# Tuning a nanobody against an MBL fold metallo-hydrolase

The target, an MBL fold metallo-hydrolase from Leptotrichiaceae: MNVKLFMNYDTQGNSYVIDNGKDCYVVDPGGRKMAPVIEYIKENNLNLIGILLTHGHFDHIIGIPEIIEYRDIPVYISEKDYDFLYNPNLSLTTWIKLDFKLSADVKVIKLKENDEIFGMKIIETPGHTHGGICFYNEKEKILISGDTIFKMTYGRTDLPTGNSEDMKKSIERLMKLDGEIIVYPGHGGHTYIKDERHNYGF

The starting binder, a 118-residue nanobody: QVQLVESGGGLVQAGGSLRLSCAASRSIGSLVVMGWYRQAPGKQRELVADIYLFGATDYADSVKGRFTIARDNAKNTAYLQMNSLKPEDTAVYYCNAQGLSEPLPNLWGQGTQVTVSS

This is the structural model for those sequences.
Amino acid sequence: MNVKLFMNYDTQGNSYVIDNGKDCYVVDPGGRKMAPVIEYIKENNLNLIGILLTHGHFDHIIGIPEIIEYRDIPVYISEKDYDFLYNPNLSLTTWIKLDFKLSADVKVIKLKENDEIFGMKIIETPGHTHGGICFYNEKEKILISGDTIFKMTYGRTDLPTGNSEDMKKSIERLMKLDGEIIVYPGHGGHTYIKDERHNYGF
Amino acid sequence: QVQLVESGGGLVQAGGSLRLSCAASRSIGSLVVMGWYRQAPGKQRELVADIYLFGATDYADSVKGRFTIARDNAKNTAYLQMNSLKPEDTAVYYCNAQGLSEPLPNLWGQGTQVTVSS
């Protein structure tokens, strides 16, 4: 599985294109300029089959309409963050003085713990939002962590649906995974489970 | 650790101009709002201007039409252009920012002195 990072300079959020050499997903299209993502898909002759969301904050979802304009494909999100797509107070677009709502015409598929997609298992990691999830490729030791864990830090828990006790449990669960797992976070550079353990007392 | 680094303060005559800059040393997530507060001796810290991620702004009434706030998201930097300066604008100016993603408190710069002589 190939993972290509696209750092959105306007939101500072990370988008990824994940592919198997034929089919691809866009993970967290979180910028207002998705042309680099779309251009990469075209240049590599990849078949875009869906959008994967780690959680429902605006800096992970705001680019969905631009991707859908290129290819009308399903959006995948945790069932617990589903409402973020339609409620600007949950996605926090109201904080940046915008009102974003996903069009009702876009197909949305709800995910839950232990669902599988594209060779990845869904791990529910509530804390930053109550519907935060990771995409875990156990075979290839890849974790797409969203805003649960970052290099040297973790997601804040004081925004709507956030919970610090849930975050602690979610991090403890992730730190027990194989230390050689590469972590592709929702912000900043990649890291490894083994390199983050000391930050949390493991 | 994210730090805000301010520059551009100084001494200026009434009617003059200054431009303040505030740069985040790094950001692991969106700086949703960046802004400037000021504190004159013996007074409470007051909002001067805020700018949100995609360009929305708020200004204190006392600076409307004279001050302009802008941001460059690629550089995590905010700018405050202060025109038609008055002696009552004399204060320490503090940059403020709020992050979206990591557990950061409100970030504050160390402050830069602006002094407007009559």

The site is mostly loops. The target's F58, W95 and I96 offer a greasy surface to the binder's CDR2 and L100, while the target's F150, T153, R156 and H187 meet CDR3 further along. CDR1 and some framework residues lie against the target's Y9 to Q12.

Numbering runs sequentially along each chain, with no antibody scheme. All structures and binding effects here are computed, not measured in a lab. Each round makes swaps in the working design, the best binder so far.

## Round 1: L53T and L100F

Do L53T and L100F improve predicted binding? No, it falls sharply.

Both leucines touch the target's F58, with L53 also reaching T11 and I96, and L100 reaching D59 and W95. Threonine is smaller and more polar, and phenylalanine is bulkier. Either could spoil the fit, but the variant has no reliable pose to check.

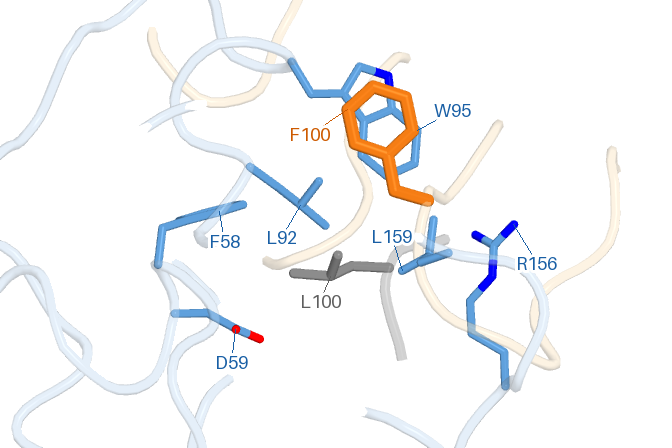
L100F, laid onto the earlier pose near the target's F58, D59 and W95, with the old side chain gray, the new one orange and target residues blue. Throughout, dashed lines are the polar contacts of just the one model drawn; some don't hold up in repeat predictions, and the text doesn't count them.

## Round 2: G29S and S101G

Is binding preserved with G29S and S101G? No, it is predicted to be much weaker.

The binder's G29 only grazes the target, whereas S101 hydrogen-bonds to the target's H187 and pairs backbones with R156. Glycine removes the hydroxyl and may loosen the loop. With no dependable pose, though, G29S remains a suspect too.

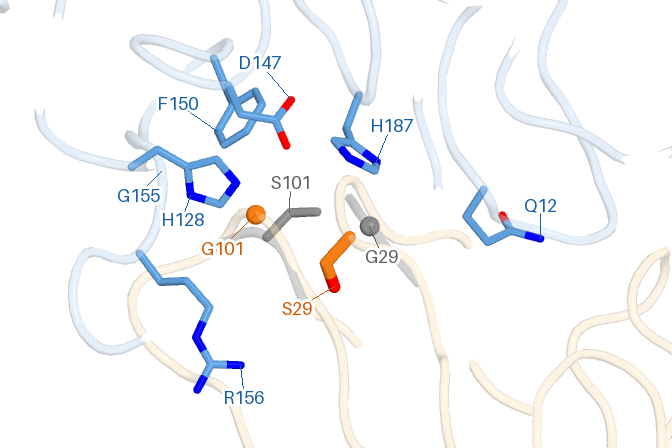
S101G and G29S with the target's Q12, D147, R156 and H187.

## Round 3: L100Y and E102M

Do L100Y and E102M leave binding unchanged? No, the prediction drops steeply.

Tyrosine puts a large, polar-tipped ring where leucine fits against the target's F58 and W95. Methionine removes the charge beside the target's T153. Crowding at position 100 is plausible, but the model cannot place this variant with confidence.

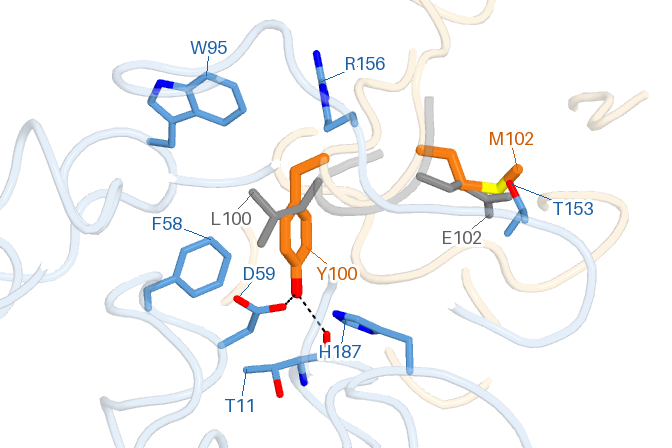
L100Y and E102M with the target's F58, W95 and T153.

## Round 4: L53F and E102D

Does predicted binding go down after L53F and E102D? Yes, a long way.

The binder's position 53 gains bulk against the target's T11, F58 and I96, while position 102 keeps its charge but has less reach toward T153. No convincing pose emerges, and the two effects cannot be separated.

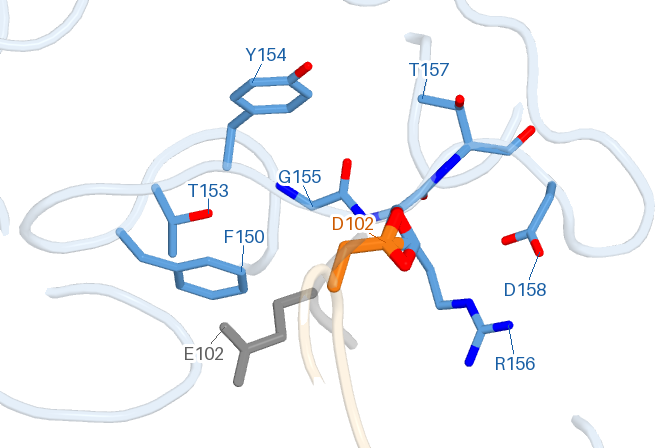
E102D near the target's F150, T153 and R156.

## Round 5: E102N

Does the E102N variant bind more or less tightly than the working design? Less tightly, the model predicts.

Asparagine is neutral and shorter than glutamate, so it may lose the packing on the target's T153. That is a guess, since the pose is again uncertain.

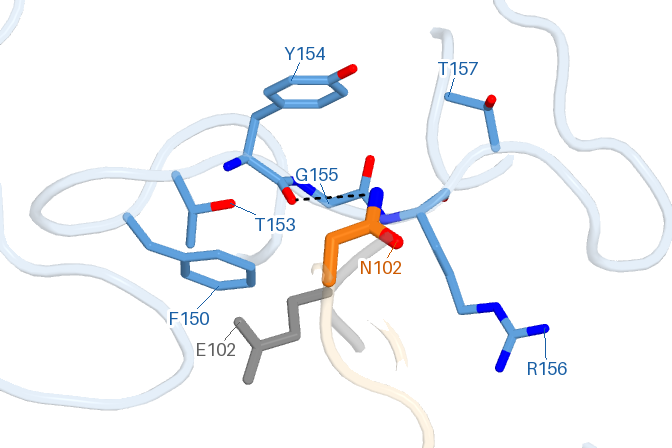
E102N near the target's F150, T153 and R156.

## Round 6: V32L and D58E

Which way do V32L and D58E shift affinity? Strongly downward, in the prediction.

The binder's V32 rests on the target's W95, and the binder's D58 forms a salt bridge with the target's K97. Both swaps keep the chemistry but add a carbon, which could be too much for a close fit. There is no trustworthy pose to say which matters.

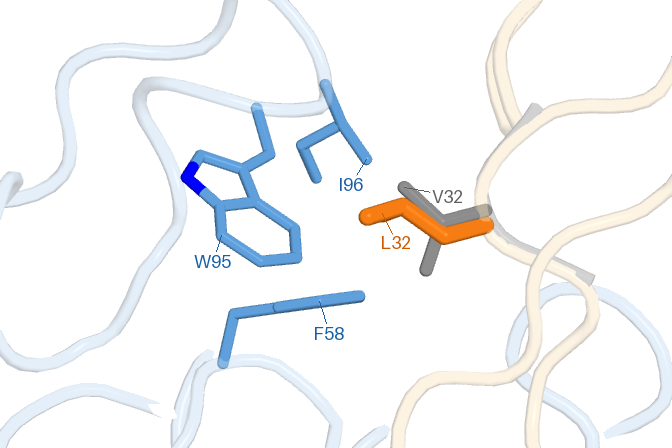
V32L beside the target's F58, W95 and I96.

## Round 7: L53V and F54H

Do L53V and F54H make the nanobody bind better? No, predicted binding is far worse.

The binder's L53 and F54 share the target's I96, and F54 also spans D10, T11, R32 and L98. A shorter valine and a more polar histidine probably cover this patch less well, though the model settles on no clear pose.

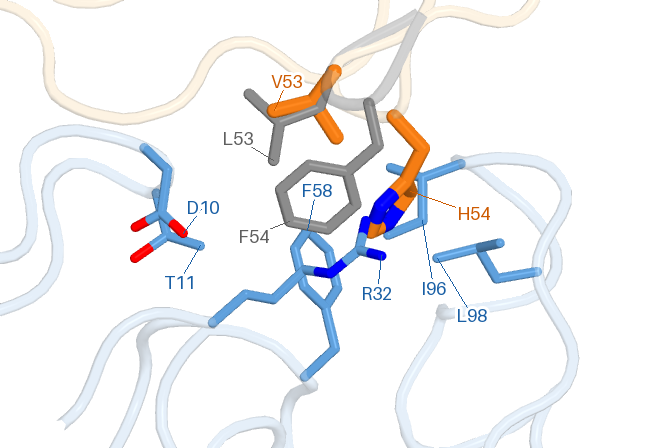
F54H and L53V, laid onto the earlier pose, with the target's D10, R32, F58 and I96.

## Round 8: G99L

Is binding preserved with G99L? Preserved and greatly improved, by the prediction, so this becomes the working design.

Leucine keeps glycine's backbone hydrogen bond to the target's R156 and adds no contact of its own. Elsewhere, the binder's S101 gains a hydrogen bond to the target's D147, and L53 slips off I96. The benefit may be indirect: replacing flexible glycine could steady CDR3 in a shape that suits the site.

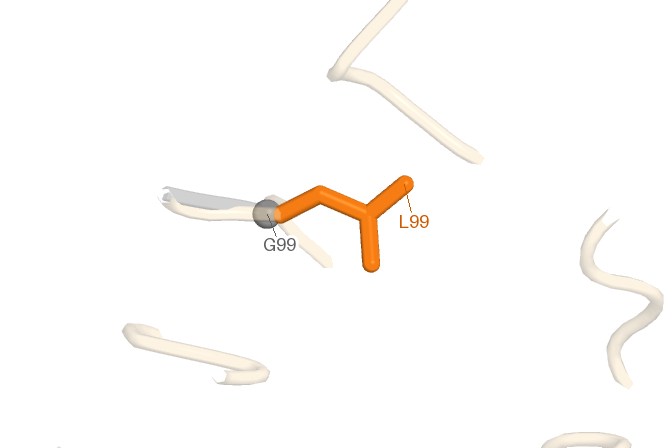
G99L, with no target residue close enough to draw.

## Round 9: L100F

Does L100F on its own leave binding unchanged? No, computed binding falls heavily.

Phenylalanine keeps leucine's partners on the target, F58, D59 and W95, adds H57, L92 and L159, and makes a backbone hydrogen bond to R156. But the binder's V32 loses the target's W95, L53 loses F58, and F54 loses L98. The ring seems to win its contacts by displacing its neighbours, which would also fit rounds 1 and 3.

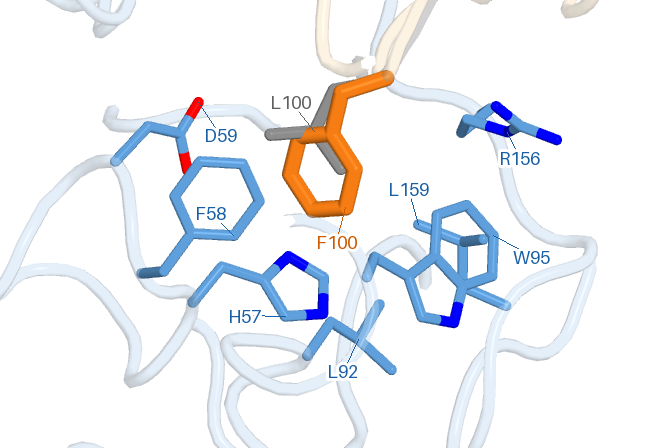
L100F among the target's H57, F58, D59, L92, W95 and L159.

## Round 10: Q98E and E102Y

Does binding go down after Q98E and E102Y? No, it is predicted to rise, and both swaps join the working design.

The binder's E98 stays on the target's W95 and adds a salt bridge to R156. Y102 extends glutamate's contact with the target's T153 to F150 and H187, ring-bearing neighbours that suit an aromatic side chain. The binder's I28 gives up its backbone hydrogen bond to H187. Either swap could account for the gain.

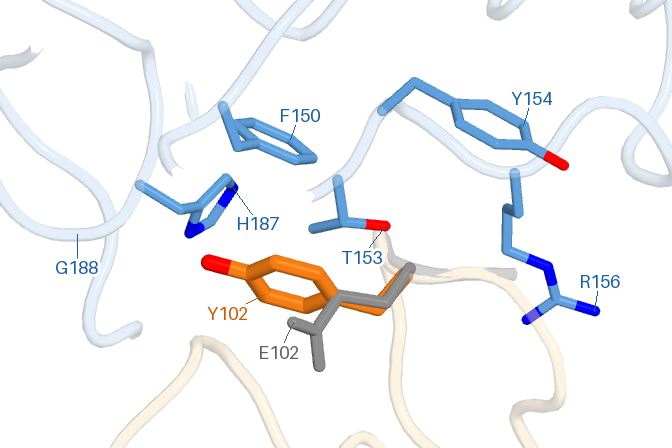
E102Y against the target's F150, T153 and H187.

## Round 11: P103L

Does P103L bind more or less tightly than the working design? Much less tightly, according to the model.

Proline lies against the target's Y154, which leucine merely brushes. The binder also loses E98's salt bridge and Y102's contact with the target's H187. Proline's rigid ring probably holds this part of CDR3 in position.

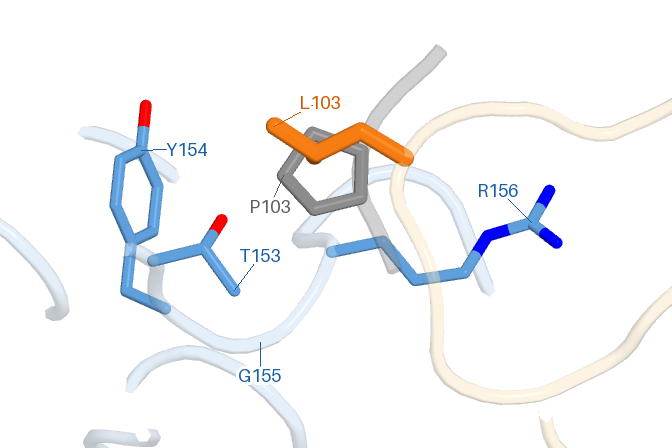
P103L near the target's T153, Y154 and R156.

## Round 12: F54Y and L99V

Which way do F54Y and L99V shift affinity? Neither way: the prediction is about level, and the working design stays.

Tyrosine keeps most of phenylalanine's packing, trading the target's T11 for a hydrogen bond to D10. Valine retains the backbone bond to the target's R156, although the binder's E98 loses its salt bridge. Unless the swaps offset each other, position 99 may not need leucine specifically.

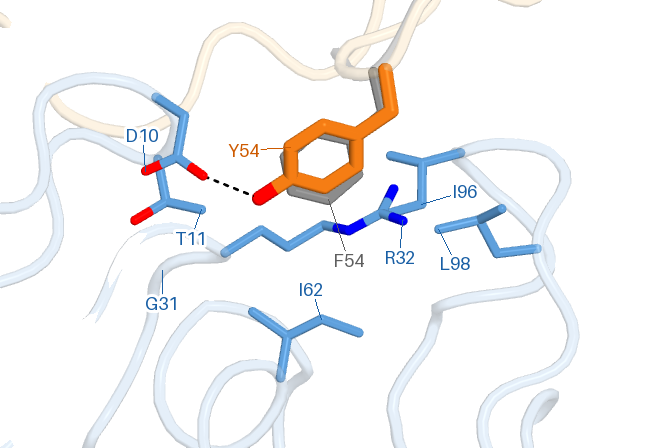
F54Y with the target's D10, R32, I96 and L98.

## Round 13: S27I

Does S27I improve binding? No, predicted binding stays about the same, and serine is kept.

Isoleucine cannot make serine's hydrogen bond to the target's Q12 and hardly reaches that residue. The bond appears to be worth little, perhaps because water can replace it.

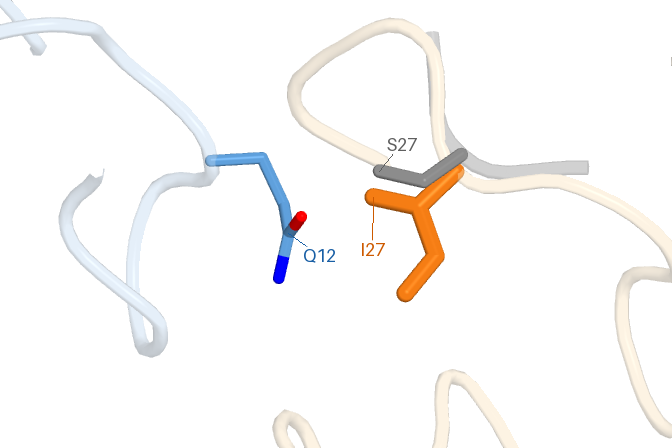
S27I beside the target's Q12.

## Round 14: S30T and V32P

Is binding preserved with S30T and V32P? Yes, and predicted to improve, so both are carried forward.

Threonine keeps serine's hydrogen bond to the backbone of the target's T11, though the backbone-to-backbone bond goes. It also packs against T11, F58 and D59 and hydrogen-bonds to D59, a mixed patch that suits a methyl and a hydroxyl. Proline keeps valine's contact with the target's W95 and may stiffen CDR1.

Meanwhile, the binder's L53 regains the target's I96, and E98 exchanges its salt bridge for a hydrogen bond to W95. Neither swap can be credited alone.

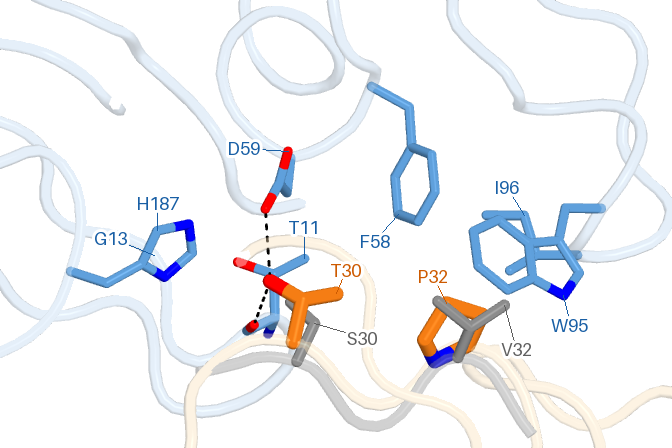
S30T and V32P with the target's T11, F58, D59 and W95.

## Round 15: Y102Q

Does Y102Q leave binding unchanged? No, modelled binding goes down, so tyrosine stays.

Glutamine still touches the target's F150 and T153 but loses H187. This single swap suggests that the ring's broad coverage matters, and that tyrosine contributed in round 10.

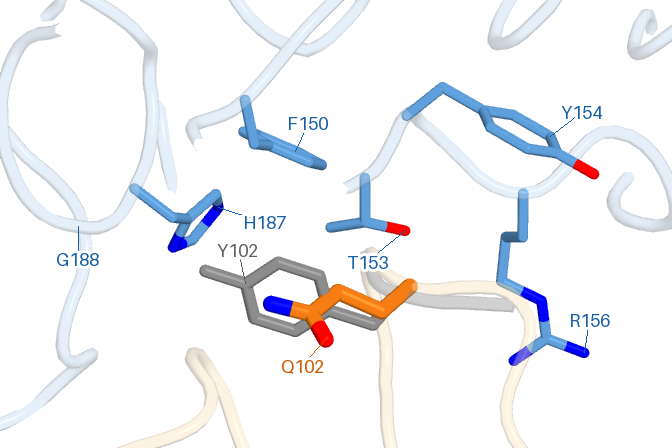
Y102Q with the target's F150, T153 and H187.

## What this target wants

The best design carries S30T, V32P, Q98E, G99L and E102Y. It has a confidently modelled interface and is predicted to bind far better than the start.

Its sequence: QVQLVESGGGLVQAGGSLRLSCAASRSIGTLPVMGWYRQAPGKQRELVADIYLFGATDYADSVKGRFTIARDNAKNTAYLQMNSLKPEDTAVYYCNAELLSYPLPNLWGQGTQVTVSS

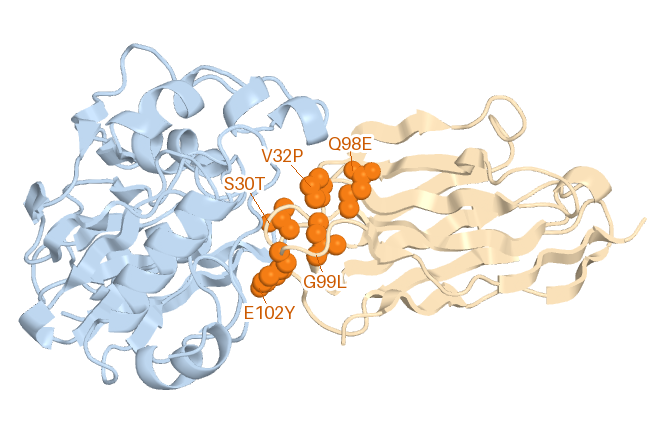
The whole final complex, with the target pale blue, the binder pale orange and side chains changed from the start as orange spheres.

The predictions favor a well-supported CDR3. That means a side chain such as leucine in place of glycine at 99, leucine at 100 against the target's F58 and W95, tyrosine at 102 across F150, T153 and H187, and proline at 103 against Y154. The binder's S101 supplies hydrogen bonds to the target's D147, R156 and H187.

Elsewhere on the binder, they favor compact T30 and P32 together, with leucine at 53 and phenylalanine or tyrosine at 54 covering the target's I96, though these positions were only changed in pairs. Position 27 looks tolerant, and E98's salt bridge appears dispensable.

The swaps to avoid, by these predictions, are an aromatic ring at 100, a polar amide at 102 and leucine in place of P103. Extra contacts seem to help only when the neighbouring loops keep their fit.